# Editing an antibody Fv against a Tessaracoccus antibiotic biosynthesis monooxygenase

The largely helical site on this Tessaracoccus antibiotic biosynthesis monooxygenase posed a mixed chemical problem. Leucines and a proline offered greasy surface, while neighbouring lysine, arginine and glutamine side chains needed polar partners or access to water. All structures and binding outcomes described here were computed rather than measured.

Target: MITFIRFRNGDELLTELEAVAEYWRTKPGNISVELVRSVDEPSLMALIGRWENIGSYRRALGGQEGKLLLTPVLLHAVDEPTAYLPLGEAEAPLTF

Starting design: VH: EVKLHQSGAELVNPGASVKISCKAPGYTPTNNFIEWVKQRPGHGLEWIGEIDLSNGETNYNEKFKDKATFTADTSSNTAYMQLSSLTSDDSAVYYCAKDLFVYWGQGTTVTVSS VL: DIELTQSPSSMYASLGERVTITCKASQDVDNNINWFQQKPGKSPKTLIYHAKFLFDGVPSRFSGSGSGQDYSLIISSLEFEDMGIYYCLQHSPSSATFGGGTKLELK

Structure prediction before any mutation:
């Protein structure tokens, strides 16, 4: 399960975005979190996360520490869908 | 756009109970705490407590722990507050709020008849 | 529990005047302070969150300042539409407290 969260003017939030990424890397079910920058729009940044399932991501949003750390930063996120399932996982199991 | 939608106004008898709903948007990148707030006419705002829609965790203001009960339906992203043993002091507008009180519902007026 | 002392409780001000409303916490709240405006019959409207961040769509004449225990909401040049009641709020782990409110009326 993949999260993709964009921030316009995210270069002004770099320290805060790095703190969010590090916090999420400590959460159960997190596989990875990457902080990335658009090549075409340098101030546009994103947090790309990989999670074992949607439940592990939703739990990483919860709790008091998450409430206080995440909310002030994530209020700057672009208002759009952020959680995705890889298409292979939304269909029958793949065989190789 | 974040919109919190609350259930409609209630006119109730003393000693009865009432249950107020607050529907949040399906998914947001922020945490899932729903806050409950009381406002009586001519009085300020009082925090009642909160519920985390992600795990059902509740925290109550001590003043309201015997008055209010929070529940949630995580599949519909809806929080509920039940007020019990109603008296005239419970007549107020009740708000839900989200994202550290940044977003607010429209309010639910509860009137306890005499 | 954290207490918030909001001052003044009410005031009159003229159009164009600089208005300052203060909120003092009983302990350090680490910028976990929000400011709201409420008009009669309406829900609270967020002006400032996390002590100094202007919420989307709020006029730039509003600003927040302070740190530790002492916070202020500033209206740089009062407009007719700014009449209403103003509240501060602190949020902390598993609790929240509102200030007593400030009723702002135009002369």
């Amino acid at each position: 399960m993949i999260t993709f969260i964009r921030f316009r003017n995210g270069d002004e939030l770099l320290t805060e975005l790095e703190a969010v990424a590090e916090y999420w890397r400590t959460k159960p079910g997190n596989i990875s979190v990457e902080l990335v920058r658009s090549v075409d729009e340098p101030s546009l940044m994103a947090l790309i996360g990989r999670w074992e399932n949607i439940g592990s991501y939703r739990r990483a949003l919860g709790g008091q520490e998450g409430k206080l750390l995440l909310t002030p930063v994530l209020l700057h996120a672009v208002d759009e869908p952020t959680a995705y399932l890889p298409l292979g996982e939304a269909e029958a199991p793949l065989t190789f | 756009e974040v919109k919190l939608h609350q259930s409609g106004a209630e006119l109730v008898n003393p000693g009865a109970s009432v249950k107020i709903s607050c529907k949040a948007p399906g998914y947001t990148p922020t945490n899932n705490f729903i806050e409950w707030v009381k406002q009586r006419p001519g009085h300020g705002l009082e925090w009642i407590g909160e519920i985390d829609l992600s795990n059902g965790e509740t925290n109550y203001n001590e003043k309201f722990k015997d008055k209010a009960t929070f529940t949630a339906d995580t599949s519909s992203n809806t929080a509920y507050m039940q007020l019990s043993s109603l008296t005239s002091d419970d007549s107020a507008v009740y708000y839900c709020a989200k994202d550290l009180f940044v977003y607010w519902g429209q309010g639910t007026t509860v009137t306890v008849s005499s | 529990d954290i207490e918030l002392t909001q001052s003044p409780s009410s005031m009159y001000a003229s159009l164009g005047e600089r208005v300052t409303i203060t909120c003092k916490a009983s302990q350090d709240v680490d910028n976990n302070i929000n400011w709201f405006q409420q008009k009669p019959g309406k829900s609270p409207k967020t002006l400032i969150y996390h002590a100094k961040f202007l919420f989307d769509g709020v006029p730039s004449r509003f600003s927040g300042s302070g740190s530790g225990q002492d916070y202020s909401l500033i209206i740089s040049s009062l407009e007719f539409e700014d009449m209403g009641i103003y509240y501060c709020l602190q949020h902390s782990p598993s609790s929240a407290t509102f200030g007593g409110g400030t009723k702002l009326e135009l002369k």

Binder residues are marked HC (heavy chain) or LC (light chain), and unmarked residues belong to the target. Numbering runs sequentially along each chain.

## LC Y49R/P93L

Put simply, LC Y49R/P93L was predicted to make the binder hold less tightly. Framework residue LC Y49 had rested on L75 and hydrogen-bonded to H76, while LC P93 in CDR-L3 had met L68. Arginine may have been a poor substitute for the aromatic ring, but the candidate could not be placed reliably, leaving the cause open.

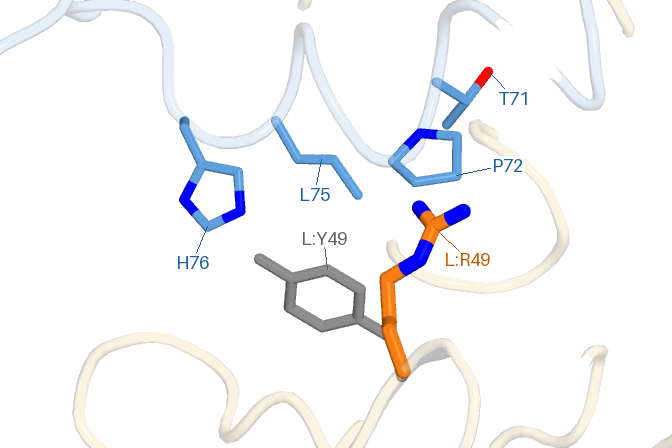
LC Y49R overlaid on the earlier pose near T71, P72, L75 and H76, with the old side chain gray, the new one orange and target residues blue. Throughout, dashed lines are the polar contacts of just the one model drawn; the description keeps to bonds found in a majority of the models.

## HC F33L/L100T

Under HC F33L/L100T, computed affinity moved downward. HC F33 in CDR-H1 had covered G63, Q64 and K67, and HC L100 in CDR-H3 had lain against K67, L68, T71 and P72. Both replacements offered less nonpolar surface, a possible cause, although no dependable binding geometry emerged.

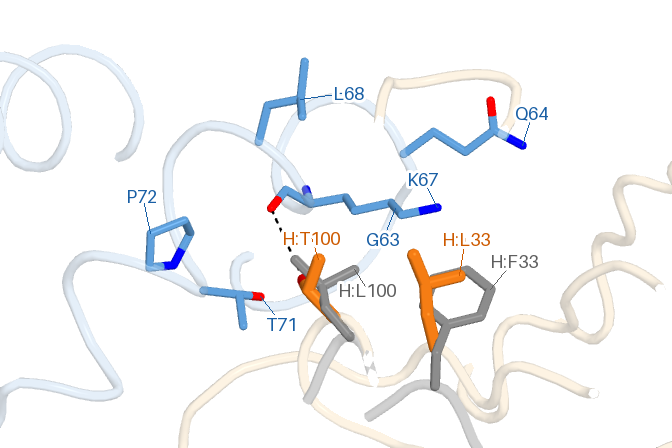
HC L100T and HC F33L with G63, Q64, K67, L68, T71 and P72.

## HC T30P and LC S94N

Introducing HC T30P and LC S94N left predicted binding about the same. Proline extended the CDR-H1 contact from L74 to T71 and L75. The CDR-L3 asparagine kept a backbone hydrogen bond to Q64 and added side-chain bonding and packing there. These extra contacts brought no evident benefit, and the starting design was retained.

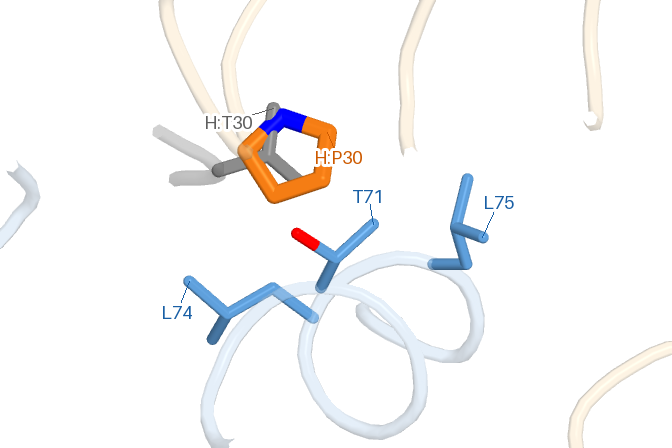
HC T30P with T71, L74 and L75.

## HC L100A and LC P93G

With HC L100A and LC P93G, the binder was expected to hold much as before. Both smaller residues only grazed the target, giving up their packing against L68, and LC S94 lost its bond to Q64. A new hydrogen bond from HC N32 to the R58 backbone may have compensated. Neither edit was kept.

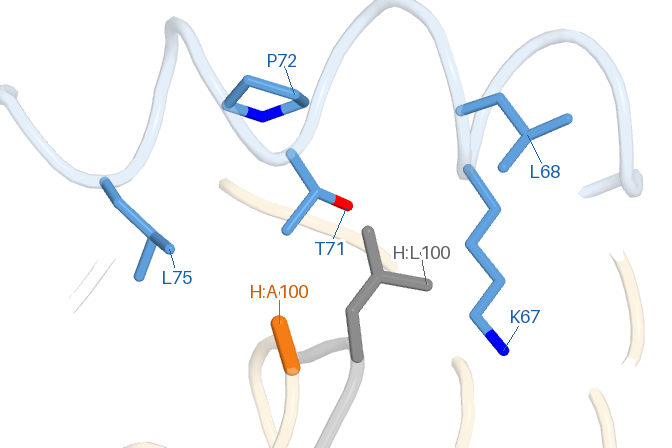
HC L100A with K67, L68, T71, P72 and L75.

## HC T30G/N31D/D99A

Under HC T30G/N31D/D99A, predicted affinity rose. In CDR-H1, HC D31 preserved the contact with K67 and the hydrogen bond to T71, and added a backbone bond to T71. HC G30 and, in CDR-H3, HC A99 largely gave up packing on L74 and T71, respectively. An acid near K67, or one fewer beside the leucines, may have helped, though no edit was isolated. This became the best design so far.

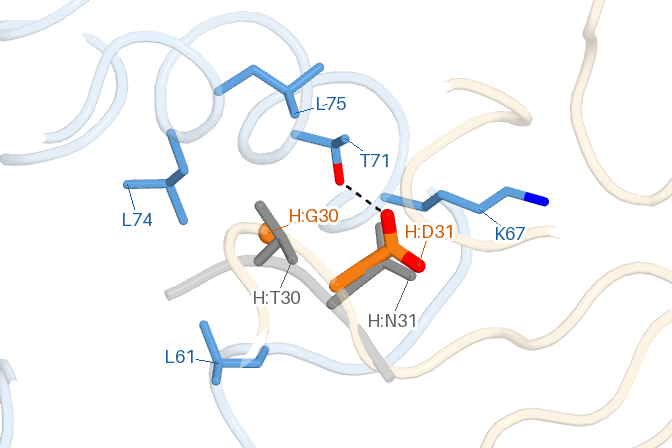
HC N31D and HC T30G with L61, K67, T71, L74 and L75.

## HC D52K

Introducing HC D52K lowered modelled binding. The CDR-H2 aspartate had hydrogen-bonded to the G63 backbone, which lysine merely brushed. HC D31 also lost its hold on K67 and T71, and a new salt bridge from LC K52 to E16 did not offset the losses. A long cation probably fitted poorly this near K67.

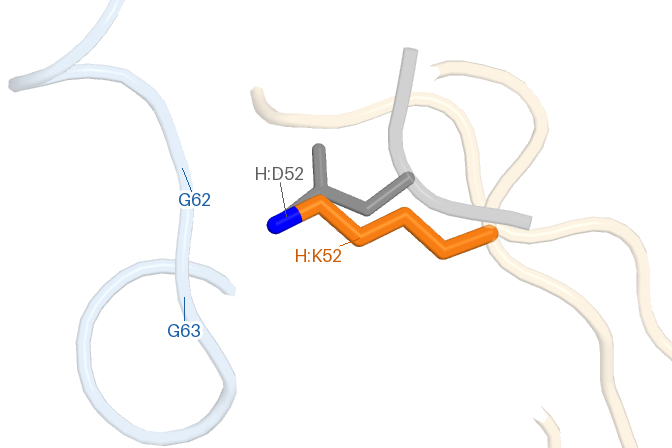
HC D52K with G62 and G63.

## HC D31H/F33Y/L100S

HC D31H/F33Y/L100S was predicted to loosen the binder's grip. Histidine kept the side-chain bond to T71 but not the backbone one, tyrosine bonded to the Q64 backbone, and serine retained only T71 among the leucine's partners. HC E50 and LC S94 both lost hydrogen bonds to Q64, so weaker anchoring there was a plausible cause.

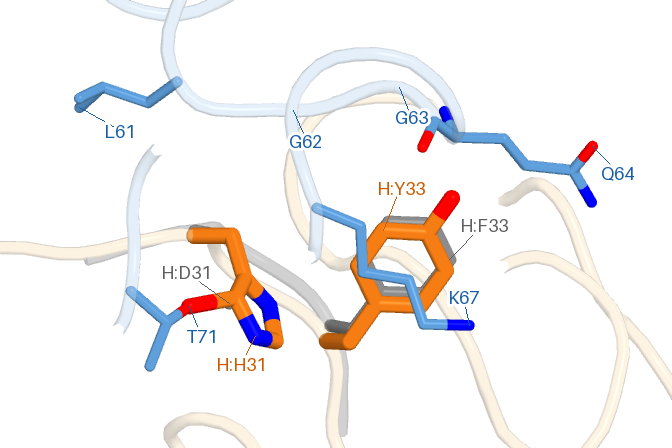
HC F33Y and HC D31H with L61, G62, G63, Q64, K67 and T71.

## HC F33Y and LC S94N

Under HC F33Y and LC S94N, computed affinity climbed. The tyrosine ring stayed against G63 and K67 and gained a hydrogen bond to Q64, which the asparagine also bonded and packed against. HC D52 lost its bond to G63. Each edit had appeared in an earlier candidate without a gain, suggesting that they worked together or depended on their surroundings. Both were carried forward.

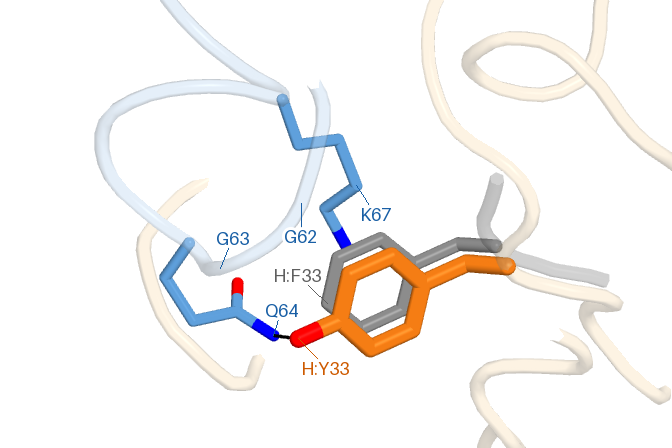
HC F33Y with G62, G63, Q64 and K67.

## HC D52H/V102I and LC N32S

Introducing HC D52H/V102I and LC N32S sharply lowered predicted binding. Histidine stayed at the fringe of G62 and G63, the CDR-H3 isoleucine met L75 as valine had, and the CDR-L1 serine lost a faint contact with L68. HC P29 left L74 and L75, but these modest shifts did not explain so large a drop.

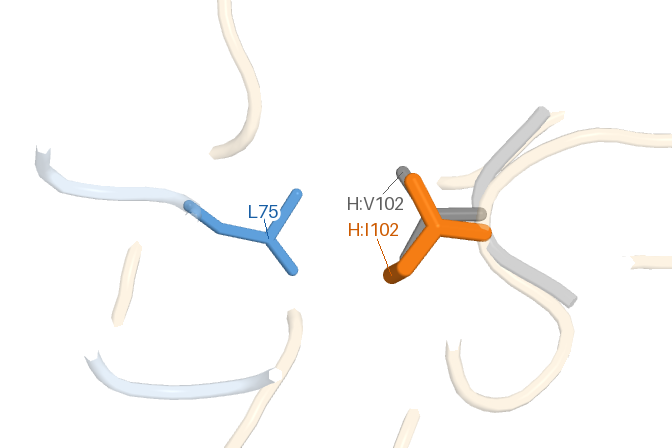
HC V102I with L75.

## HC A99D/L100A and LC N94S

With HC A99D/L100A and LC N94S, the binder was expected to hold far less tightly. The edits restored an acid near T71 and L75, trimmed the leucine covering K67, T71 and P72, and removed an amide partner of Q64. No trustworthy pose was obtained. Since HC L100A had been tolerated earlier, the combination or the altered background may have been responsible.

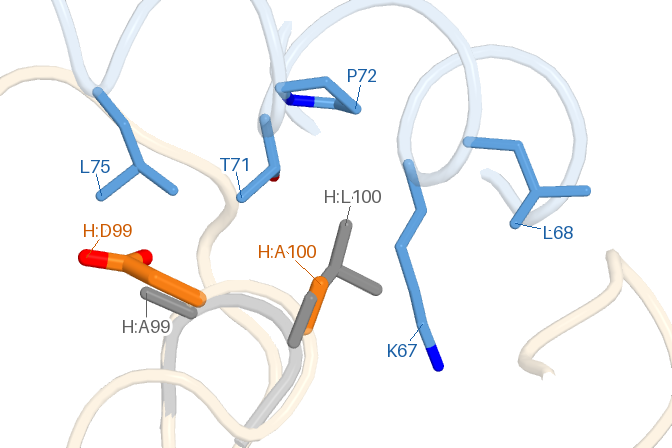
HC L100A and HC A99D with K67, L68, T71, P72 and L75.

## HC S54V

Under HC S54V, modelled affinity moved upward. The CDR-H2 serine had made no lasting contact, whereas valine nestled against R58 and R59, probably exploiting the nonpolar stems of these arginines. HC N32 also engaged L61 and the R58 backbone. As the only edit, valine could be credited with the gain, and it joined the best design so far.

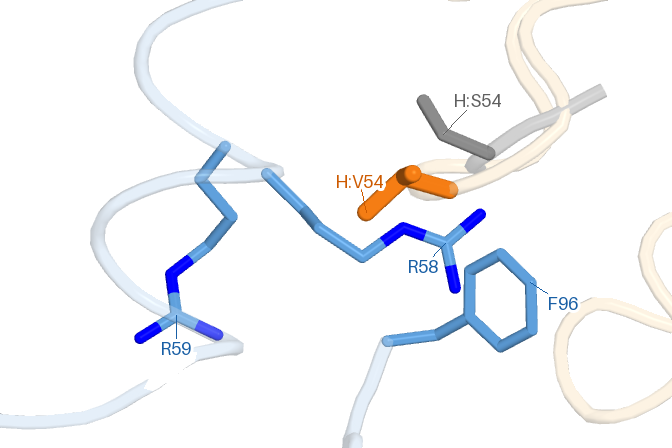
HC S54V with R58, R59 and F96.

## HC P29F/V54E and LC N94T

Introducing HC P29F/V54E and LC N94T greatly reduced computed binding. Where the CDR-H1 proline had skimmed L74, phenylalanine reached in among I5, F7, W24, L70 and their neighbours. Glutamate kept the arginine packing and formed a salt bridge with R58. However, threonine no longer hydrogen-bonded to Q64, nor did HC E50. Those losses, or strain from inserting the ring, may have outweighed the new contacts.

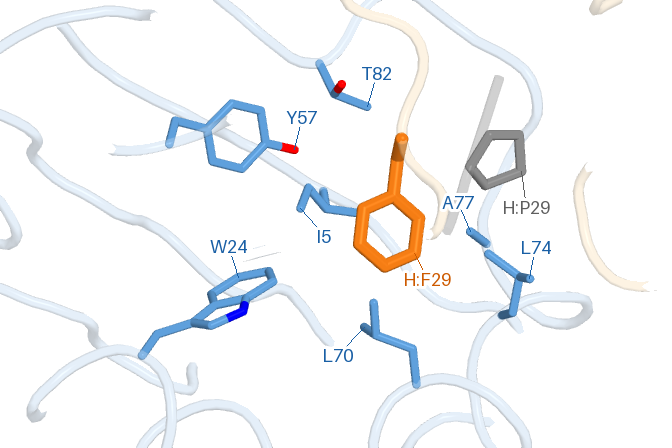
HC P29F with I5, W24, Y57, L70, L74, A77 and T82.

## LC F53S/H91Y

LC F53S/H91Y was predicted to make the binder hold more tightly. In CDR-L2, serine exchanged packing on H76 for a hydrogen bond, while the CDR-L3 tyrosine settled against L68, which histidine had only grazed. HC N32 gained a backbone bond to L61, although HC E35 lost its salt bridge with K67. Each new side chain plausibly suited its partner, and both were kept.

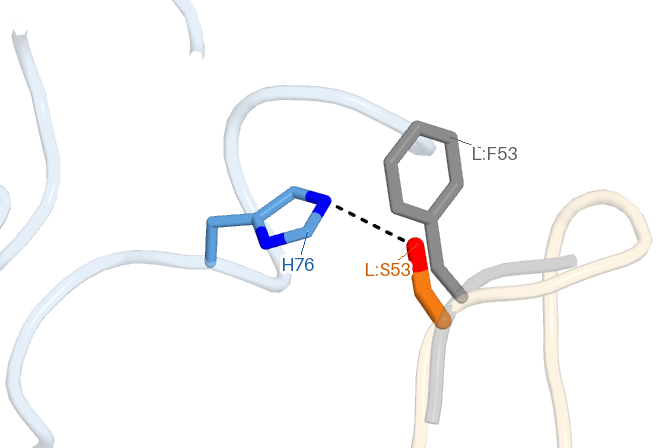
LC F53S with H76.

## HC E50L and LC N94A

Under HC E50L and LC N94A, predicted affinity fell. HC E50 in CDR-H2 had bonded to Q64 and paired with K67, and LC N94 had also bonded to Q64. Their nonpolar replacements could supply neither side-chain interaction and scarcely reached the target. The salt bridge from HC E35 to K67 returned, but was apparently insufficient.

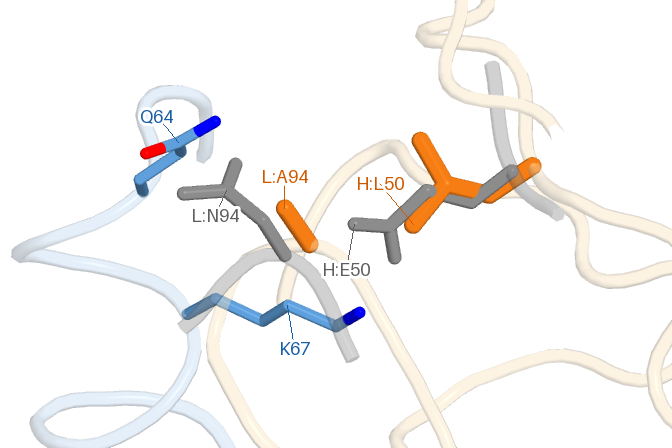
LC N94A and HC E50L with Q64 and K67.

## HC G30F/Y33F and LC N94D

Introducing HC G30F/Y33F and LC N94D left modelled binding essentially intact. HC F30 spread over T71, L74 and L75, while HC F33 and LC D94 gave up hydrogen bonds to Q64. LC S53 also released H76. Added nonpolar contact may have balanced the polar losses, and the candidate was not adopted.

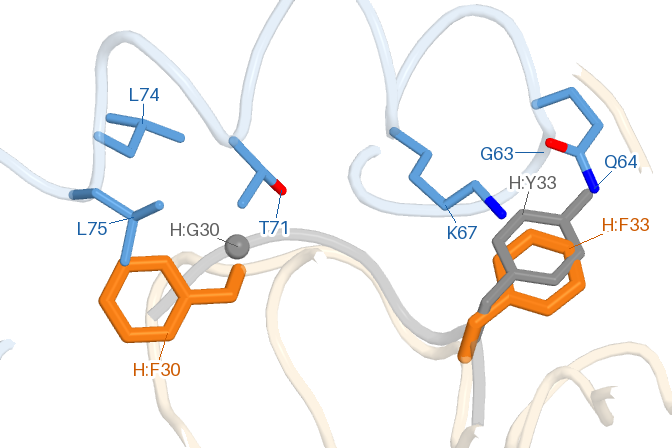
HC Y33F and HC G30F with G63, Q64, K67, T71, L74 and L75.

## HC N59H

With HC N59H, the binder was expected to hold about as before. The CDR-H2 asparagine had been at the edge of Q64, whereas histidine packed against it and formed a hydrogen bond. Q64 was already well partnered, so another bond perhaps added little. The edit was not kept.

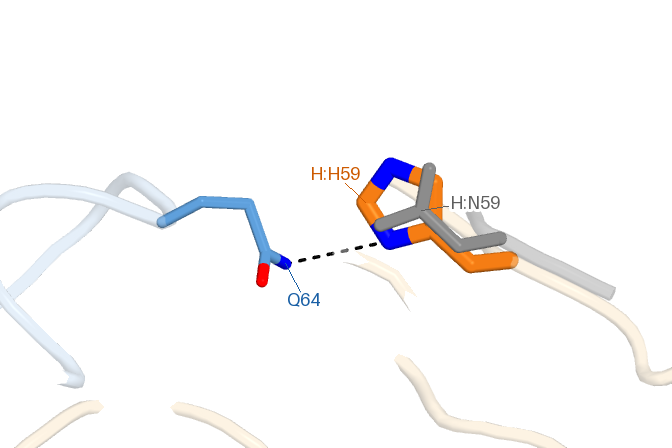
HC N59H with Q64.

## The resulting design and the target's preferences

The best design overall combined HC T30G/N31D/F33Y/S54V/D99A with LC F53S/H91Y/S94N. It was predicted to bind far better than the start, and its interface was modelled with confidence.

Final design: VH: EVKLHQSGAELVNPGASVKISCKAPGYTPGDNYIEWVKQRPGHGLEWIGEIDLVNGETNYNEKFKDKATFTADTSSNTAYMQLSSLTSDDSAVYYCAKALFVYWGQGTTVTVSS VL: DIELTQSPSSMYASLGERVTITCKASQDVDNNINWFQQKPGKSPKTLIYHAKSLFDGVPSRFSGSGSGQDYSLIISSLEFEDMGIYYCLQYSPNSATFGGGTKLELK

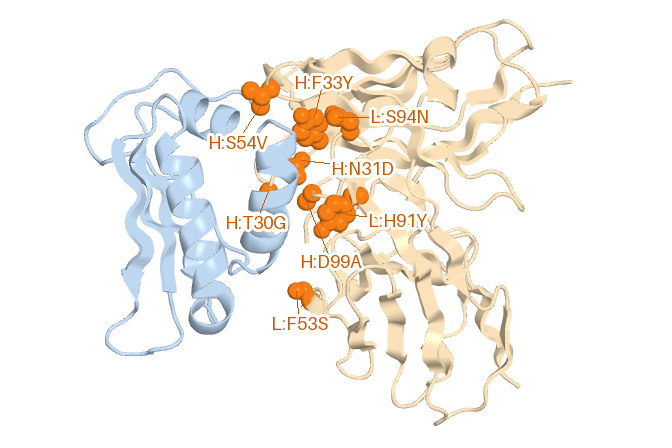
The whole final complex, with the target pale blue, the binder pale orange and side chains that differ from the start as orange spheres.

The predictions favored polar partners around Q64, K67 and T71: an acid at HC E50, hydrogen-bonding side chains at HC D31 and LC N94, and a hydroxyl-bearing ring at HC Y33. They favored nonpolar cover along the adjoining helical surface, with LC Y91 and LC P93 on L68, HC L100 on P72, and HC V102, HC Y103 and LC Y49 on L75. H76 accepted hydroxyl partners from LC Y49 and LC S53, and HC N32 held the backbone at R58 and L61. The clearest individual gain came from a small hydrophobic side chain, HC V54, against R58 and R59.

The predictions argued against lysine at HC 52 and, less cleanly because edits came together, against a bulky ring at HC 29 or stripping the polar partners from Q64 without compensation. Extra contacts alone did not reliably improve predicted binding.